The target was the E3 ubiquitin-protein ligase RNF180 from Phthiraptera.

Target sequence: MQVHSVKCRKCRFLLFLHPENTLNNAHAISISQQNINNVLCSTVQEDNLWFLQESNLPSWISDLVDKANWTKGKVHCPNCQSRLGSFDFISGNKCQCGNNLLPPVHIVKCKVDCHVKN

Starting nanobody, numbered sequentially along the chain: QVQLQESGGGLVQAGGSLRLSCAASGTIFSILYMGWYRQAPGKERELVAGIRSDGKTNYADSVKGRFTISRDNAKNTVYLQMNSLKPEDTAVYYCAVLARLYSGGGGSKIYWGQGTQVTVSS

A model of the two together, with the target as the first chain:
Amino acid sequence: MQVHSVKCRKCRFLLFLHPENTLNNAHAISISQQNINNVLCSTVQEDNLWFLQESNLPSWISDLVDKANWTKGKVHCPNCQSRLGSFDFISGNKCQCGNNLLPPVHIVKCKVDCHVKN
Amino acid sequence: QVQLQESGGGLVQAGGSLRLSCAASGTIFSILYMGWYRQAPGKERELVAGIRSDGKTNYADSVKGRFTISRDNAKNTVYLQMNSLKPEDTAVYYCAVLARLYSGGGGSKIYWGQGTQVTVSS
């Protein structure tokens, strides 16, 4: 099963095309590769969140991060301003498994809709 | 796991110049952003200047035209050239480095230096 696109749940604005290139789990592993690497480290954060690495942000998120001077803030849909998630470069939050910093940007799964392509 | 070594602060007369430097060492996979913040007594820490790995810079309005940030990626070092210093610039200056420690896991965060005092006399 391959997620092809991700849209804002409220306004259907296209947020990510080919999200396997940008969306990751809590261990910074692409959502397309989850079955290989993440079975032993499942957390509540994995169940509710998708993560983005700071080195691979789409421009609409990187603009928000730049405006906040790389500290912390909220991720809003660029079209309707619905809150989709957050970023936090300051706190250094760790995965529940103890040793990895969580990626600093996340999207809340229930705020978006996925289109699956086989 | 990241160590930051700040230097270059001190006492200077108004109109003078100082150059701050901050070298990052330790376990570092990449550095995406380096910068300087400052905190005066009784005030909150505020951004002074930052520089991204691609060279894009940002400055607080109060220092534009007087301060210049630069970085040396080979040395993992950031510099702040402070010219035309004013008494209002008196503060502890903190190096800030956004670093990723490992290629295969987790994320990045900002690491802070211990701070270096800059005092500008009138």

All structures and effects on binding described here were inferred by computation, and none was observed experimentally.

The first variant, Y33F/R100Y, was predicted to be deleterious relative to the starting nanobody, which served as the parent. In the parent, Tyr33 of CDR1 lay against target Trp70, and Arg100 of CDR3 formed a salt bridge with target Glu54. The variant could not be placed reliably on the target. Tyrosine cannot replace arginine's positive charge, which offered one explanation, although the two substitutions were not separated here.

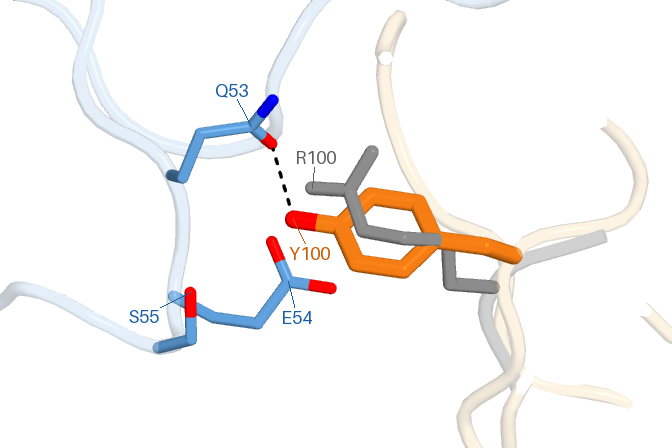
R100Y beside target Gln53, Glu54 and Ser55, with the old side chain in gray, the new one in orange and target residues in blue. Only one of the repeated predictions is pictured each time, with dashes for its possible hydrogen bonds; the discussion ignores those that don't recur across predictions.

With Y33F/S108A, predicted affinity was higher. Phe33 made no consistent target contact, but neighboring Leu32 now reached target Trp70. In CDR3, Ser108 had hydrogen-bonded to target Glu54 and rested against it, and Ala108 kept both interactions, bonding through its backbone. Neither lost hydroxyl therefore seemed essential, and suspicion for the preceding result shifted toward R100Y. This variant became the parent.

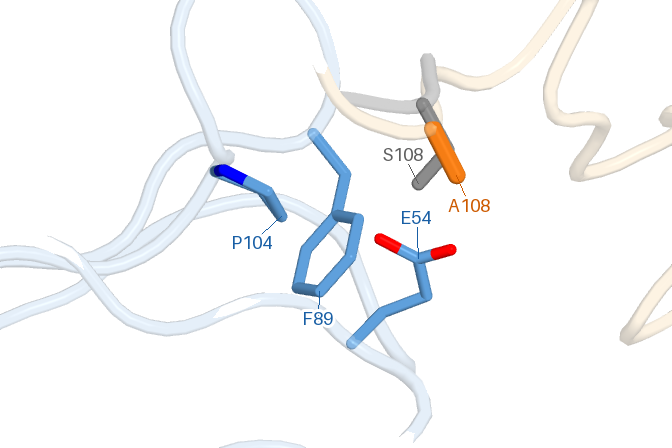
S108A with target Glu54, Phe89 and Pro104.

G106S/A108P was predicted to be strongly deleterious. Gly106 of CDR3 had skimmed target Ala28, Gln53 and the stretch from Asn100 to Pro103, while Ala108 had bonded to target Glu54 through its backbone. No dependable complex emerged for the variant. Proline lacks an amide hydrogen and restricts the backbone, so it may have disturbed that bond or the loop's shape, though Ser106 could also have contributed.

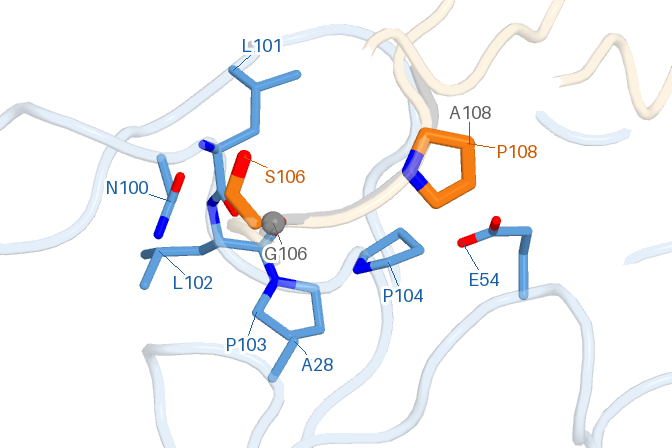
G106S/A108P superimposed on the parent's pose, near target Ala28, Glu54 and Asn100 through Pro104.

The single substitution I110F gave a much lower predicted affinity. Ile110 of CDR3 had engaged target Phe89 through both side-chain packing and a hydrogen bond between the two backbones. With phenylalanine, the binding mode became uncertain. The ring was still hydrophobic, but was probably a poor shape for a site where the main chains lay so close.

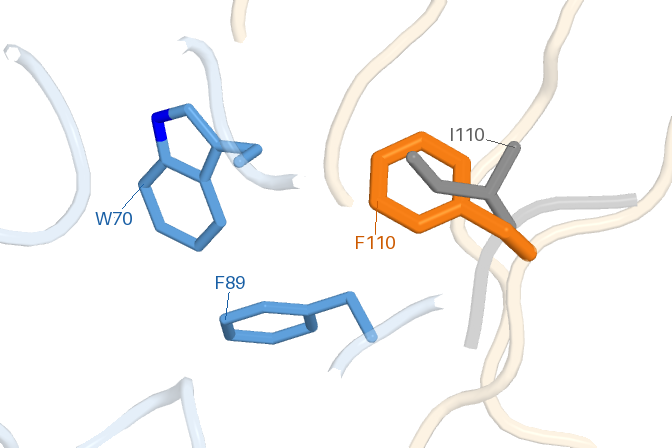
I110F superimposed on the parent's pose, with target Trp70 and Phe89.

For G105F/G106E, the prediction was a large drop in affinity. Both CDR3 glycines had only brushed the target, near its Ala28 and Asn100, so there was little direct contact to lose, yet the variant had no well-defined pose. Adding a ring and a negative charge together may have crowded the loop or changed its preferred conformation.

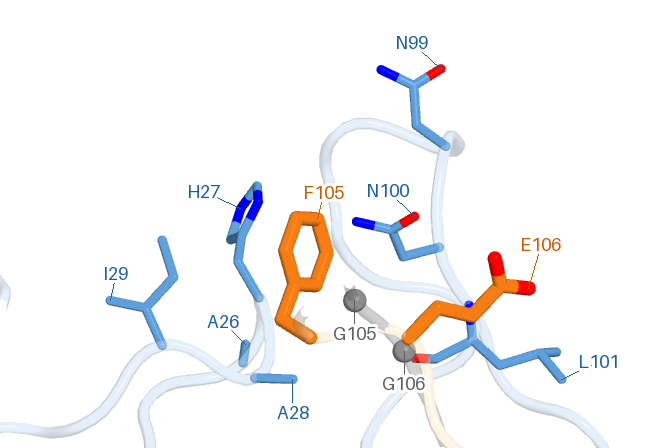
G105F/G106E overlaid on the parent's pose, near target Ala26 through Ile29 and Asn99 through Leu101.

R100M/K109Y was also predicted to be highly deleterious. Arg100 had hydrogen-bonded to target Gln53 and paired with target Glu54, while Lys109, also in CDR3, had lain against target Gly92 and Leu101. The variant's position on the target was unresolved. Methionine could not supply the salt bridge, and tyrosine replaced a flexible chain with a rigid ring, so either change could have been responsible.

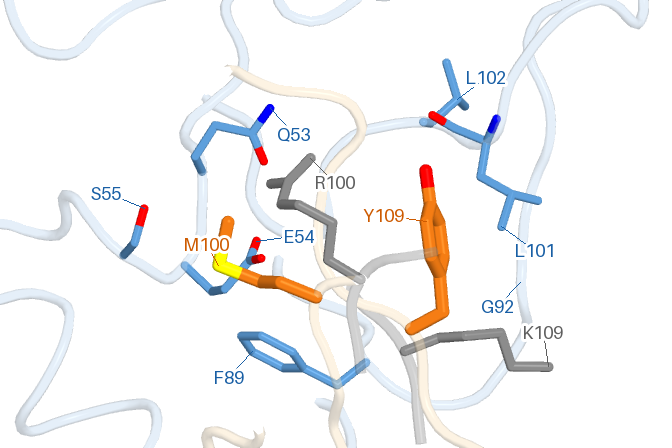
R100M/K109Y with target Gln53, Glu54, Ser55, Gly92 and Leu101.

Predicted affinity fell sharply with G104N alone. Gly104 of CDR3 had made only glancing contact with target His27, and the variant yielded no trustworthy complex. The contacts did not explain so large an effect, but the loop may have needed glycine's backbone freedom here.

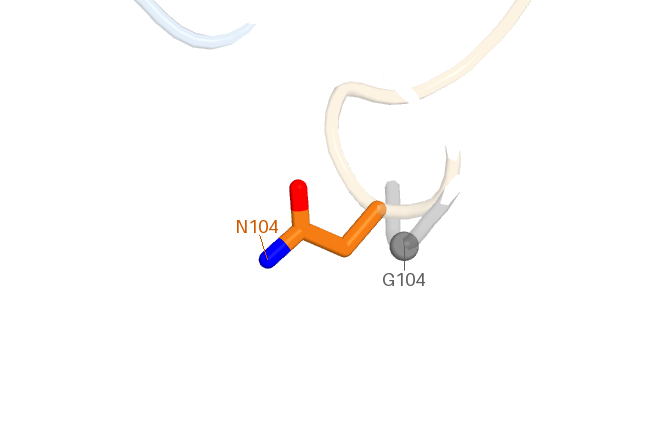
G104N, with no target residue close enough to be drawn.

L32R/G106N was predicted to be very deleterious. Leu32 had rested against target Glu54 and Trp70, and Gly106 had lightly touched the surface around target Asn100. Although arginine might in principle have paired with Glu54, no reliable pose was found. A charged group may have suited this spot less well than a nonpolar one, but the effect of Asn106 could not be separated.

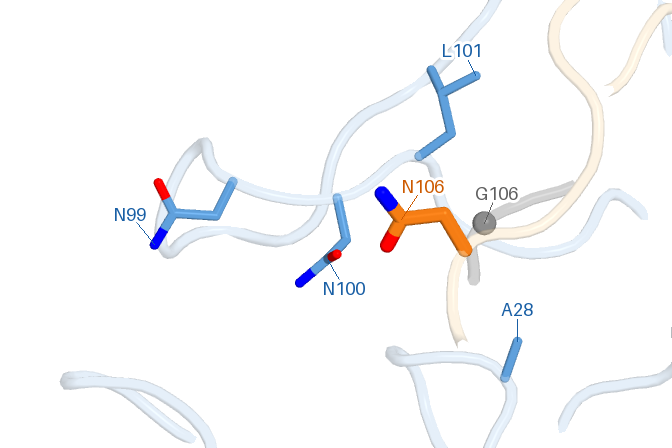
G106N near target Ala28, Asn99, Asn100 and Leu101.

The K56G/S103R variant had a far lower predicted affinity. Lys56 of CDR2, which formed a salt bridge with target Asp66 in the starting design, only grazed it in this parent, and Ser103 of CDR3 had no stable contact. The variant did not settle into a clear binding mode. Removing a positive charge near Asp66 may have mattered, but these sparse contacts did not establish the cause.

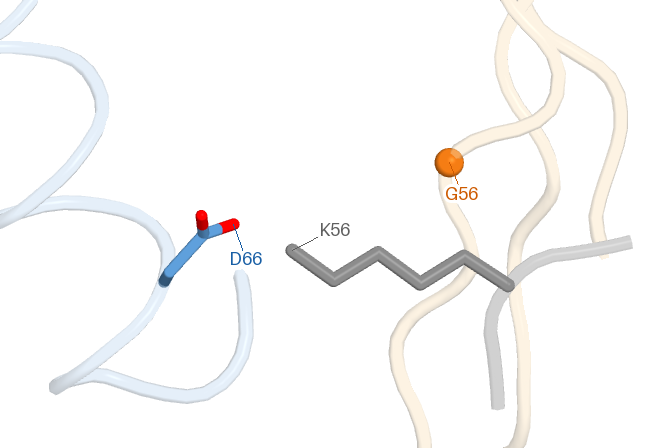
K56G beside target Asp66.

N58Y on its own was predicted to be strongly deleterious. Asn58 of CDR2 had hydrogen-bonded to target Asn69 in the starting design and remained in marginal contact with it in the parent. With tyrosine, the complex could not be modelled with confidence. The larger ring may not have fitted beside Asn69, which the nanobody's framework residues Tyr37 and Leu47 had also contacted at the start.

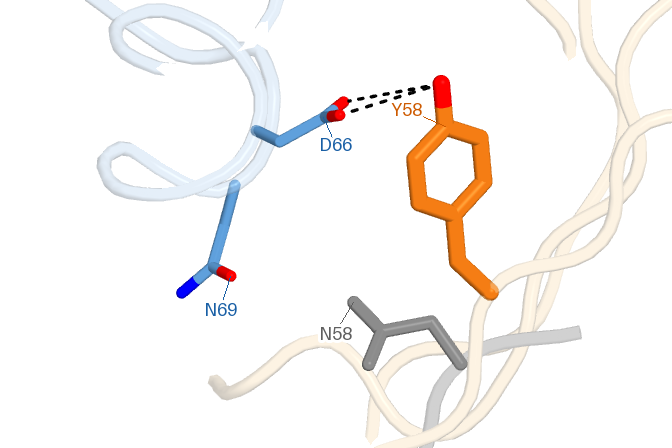
N58Y with target Asp66 and Asn69.

L32F gave a much higher predicted affinity. Phe32 kept leucine's contacts with target Glu54 and Trp70 and extended to target Ser55. Elsewhere, Leu98 of CDR3 gained packing against target Glu54, and Ile110 against target Ile90. The broad, flat ring probably filled the space between Glu54 and Trp70 more completely and helped CDR3 sit closer. The gain could be assigned to this one substitution, and the variant became the parent.

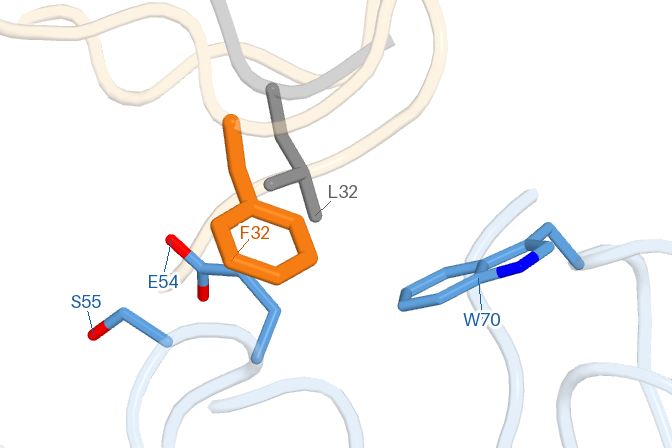
L32F with target Glu54, Ser55 and Trp70.

For G105L/K109Q, predicted affinity was lower. Gln109 preserved lysine's packing against target Gly92 and Leu101 and added a hydrogen bond to the Gly92 backbone. Gly105 had brushed target His27 and Asn100, whereas Leu105 brushed only Asn100. These contacts did not account for the decline, which may have reflected the lost charge or a less flexible loop.

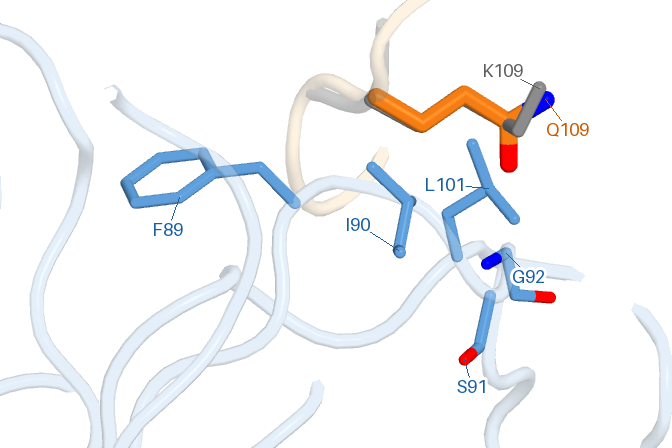
K109Q beside target Phe89 through Gly92 and Leu101.

R52Q/R100Y was predicted to be markedly deleterious. In this parent, Arg52 of CDR2 lay against target Trp70, and Arg100 was only loosely in touch with target Gln53 and Glu54. The variant had no convincing pose. Both substitutions removed positive charge from near acidic target residues, Asp66 and Glu54, and the shorter glutamine may also have covered Trp70 less well.

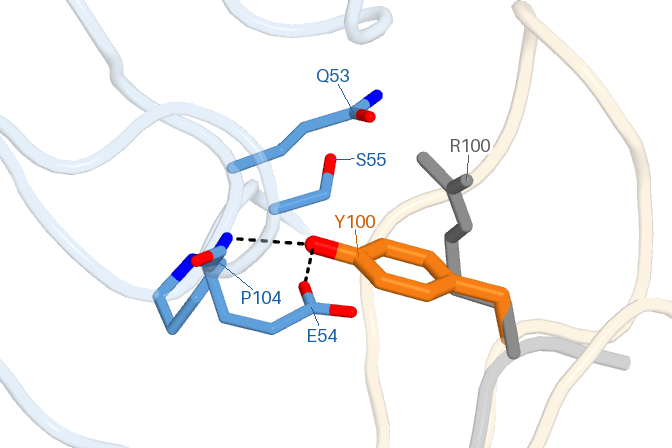
R100Y with target Gln53, Glu54, Ser55 and Pro104.

A large loss of affinity was predicted for G105T/G107T. Gly107 had formed a main-chain hydrogen bond with target Leu101, while Gly105 lay at the fringe of the interface. How the variant would sit on the target was unclear. Threonine branches close to the backbone, and two such residues may have kept the loop from following the target surface.

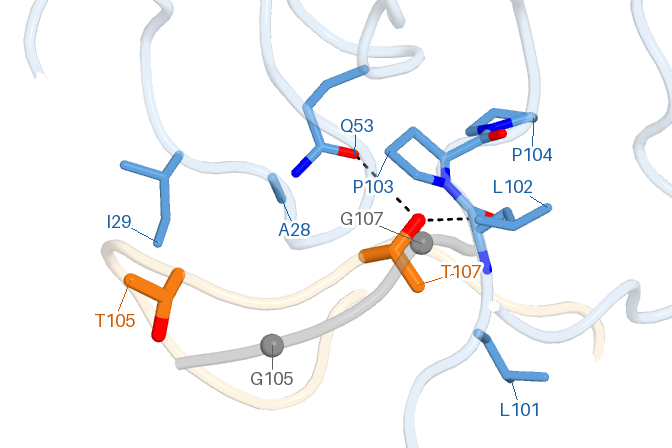
G105T/G107T near target Ala28, Ile29, Gln53 and Leu101 through Pro104.

Y102R/A108S was predicted to be beneficial. Position 102 of CDR3 had no persistent target contact as either tyrosine or arginine. The restored Ser108 hydrogen-bonded to target Glu54, where Ala108 had only packed in this parent. Arg100 gained packing against target Gln53 and a hydrogen bond to target Ser55, while Gly107 lost its bond to target Leu101. A better polar network around Glu54 was a plausible reason for the gain, though Arg102 might have helped indirectly. Both substitutions were carried into the new parent.

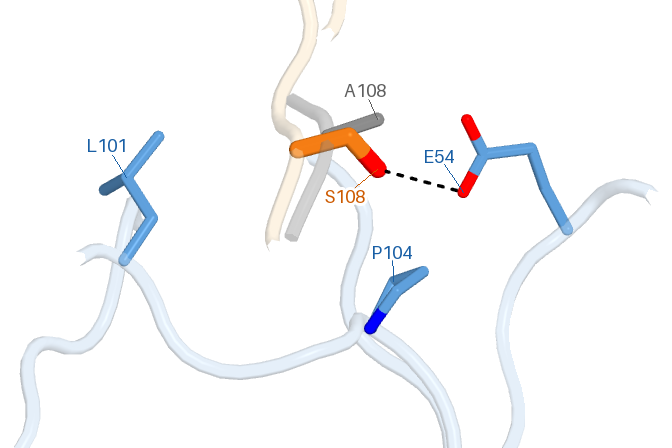
A108S with target Glu54, Leu101 and Pro104.

With I110W, predicted affinity was much lower. Trp110 retained isoleucine's packing against target Phe89 and Ile90 and its main-chain bond to Phe89. It also reached target Trp70, packing against it and hydrogen-bonding to its backbone. Gly107 regained its bond to target Leu101, but Arg100 lost its bond to target Ser55. The added contacts thus brought no predicted benefit. Together with I110F, this suggested that an aromatic ring was too bulky here and shifted CDR3 unfavorably.

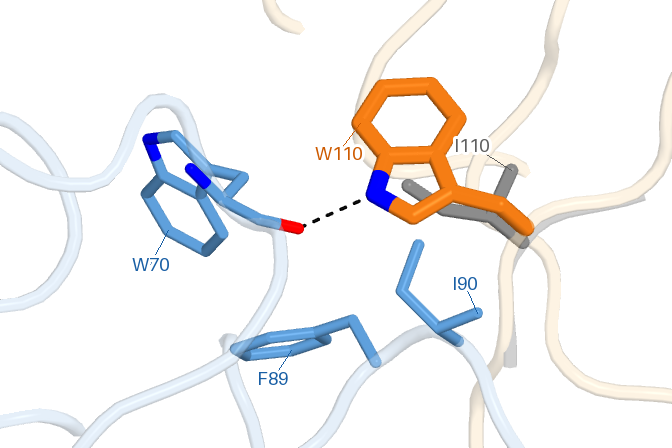
I110W with target Trp70, Phe89 and Ile90.

F32Y/G106I was predicted to be roughly neutral, and the parent was retained. Tyr32 contacted target Glu54, Ser55 and Trp70 as phenylalanine had. Ile106 kept glycine's backbone hydrogen bond to target Gln53 and added packing against target Ala28, Gln53 and Pro103. Meanwhile, Arg100 lost its interactions with target Gln53, Glu54 and Ser55. The gains and losses may have cancelled, and in this setting position 106 could accommodate a sizeable hydrophobic side chain.

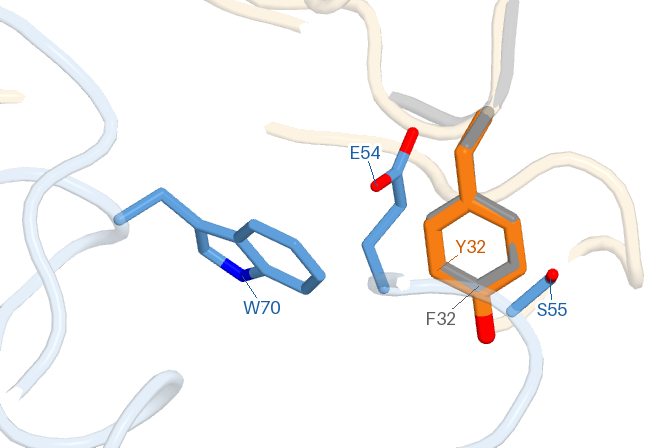
F32Y with target Glu54, Ser55 and Trp70.

F32L/K109A lowered predicted affinity substantially. It removed the ring that had lain against target Glu54, Ser55 and Trp70, along with the long chain that had covered target Gly92 and Leu101, and no credible pose remained. Reversing L32F probably cost part of the predicted affinity. However, earlier designs with Leu32 had held a pose, so the truncation at position 109 may have contributed too.

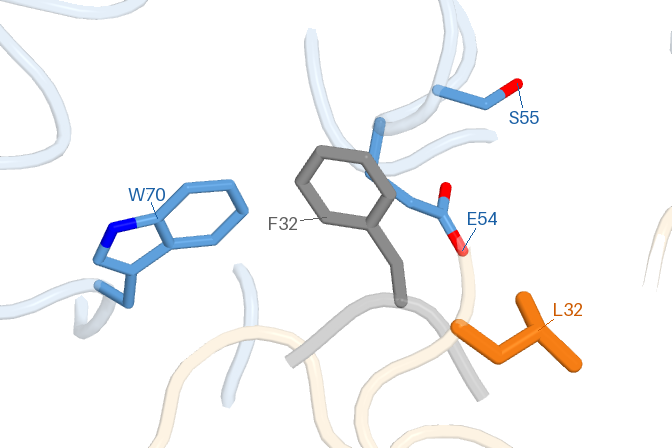
F32L with target Glu54, Ser55 and Trp70.

F33K/K56H was predicted to be severely deleterious. Phe33 had packed against target Trp70 in this parent, and Lys33 still did, but His56 lost the salt bridge that Lys56 had made with target Asp66. Arg52 also came away from Trp70, and Arg100 lost its packing on target Gln53 and its salt bridge with target Glu54. New hydrogen bonds from Arg102 to target Asn99 and Asn100, and from Gly107 to target Leu101, apparently did not compensate. Histidine, shorter and mostly uncharged, was probably a poor partner for Asp66, though Lys33 may have driven some of the rearrangement.

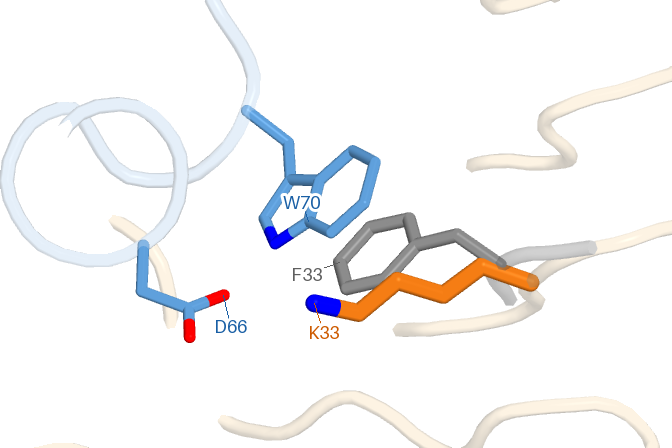
F33K with target Asp66 and Trp70.

The best design overall was the Y102R/A108S variant. Because position 108 had returned to serine, it differed from the starting nanobody only by L32F/Y33F/Y102R. Its predicted affinity was much higher than at the start, and its interface was modelled with confidence.

Final sequence: QVQLQESGGGLVQAGGSLRLSCAASGTIFSIFFMGWYRQAPGKERELVAGIRSDGKTNYADSVKGRFTISRDNAKNTVYLQMNSLKPEDTAVYYCAVLARLRSGGGGSKIYWGQGTQVTVSS

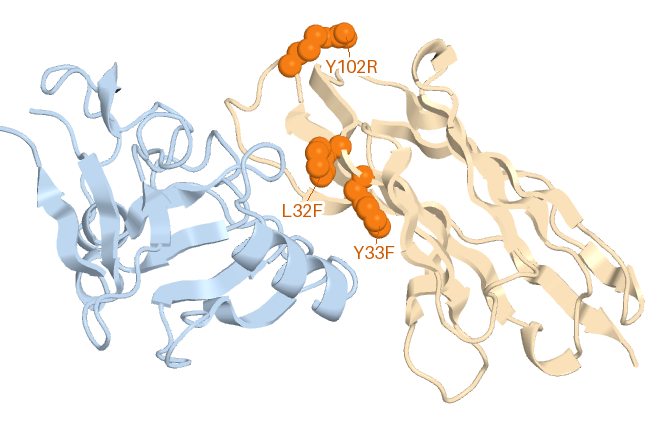
The final complex, with the target in pale blue, the nanobody in pale orange and side chains that differ from the start as orange spheres.

Overall, the predictions favored a binder that covered target Trp70 and Phe89 with well-fitted, largely nonpolar side chains. The clearest gain came from an aromatic ring at binder position 32, spanning target Glu54, Ser55 and Trp70, with phenylalanine preferred to leucine and tyrosine tolerated in a double variant. Binder Phe33, Arg52 and Leu98 completed the packing on Trp70. At binder position 110, isoleucine was favored over larger rings for fitting against target Phe89 and Ile90 while pairing backbones with Phe89, and the long chain of binder Lys109 covered target Gly92 and Leu101.

Around this core, the predictions favored positive charge facing the target's acidic residues, with binder Arg100 at Glu54 and binder Lys56 at Asp66, although neither was tested alone. They also favored a small residue able to hydrogen-bond to Glu54 at binder position 108. Beside target Asn69, the best design kept framework Tyr37 and Leu47 and the compact Asn58.

The changes to avoid, according to the predictions, were aromatic rings at binder positions 58 and 110, loss of the basic residues at the interface, and most replacements in the glycine run from 104 to 107. Those glycines made little side-on contact with the target, yet every variant that altered them was predicted to be deleterious except the one carrying Ile106.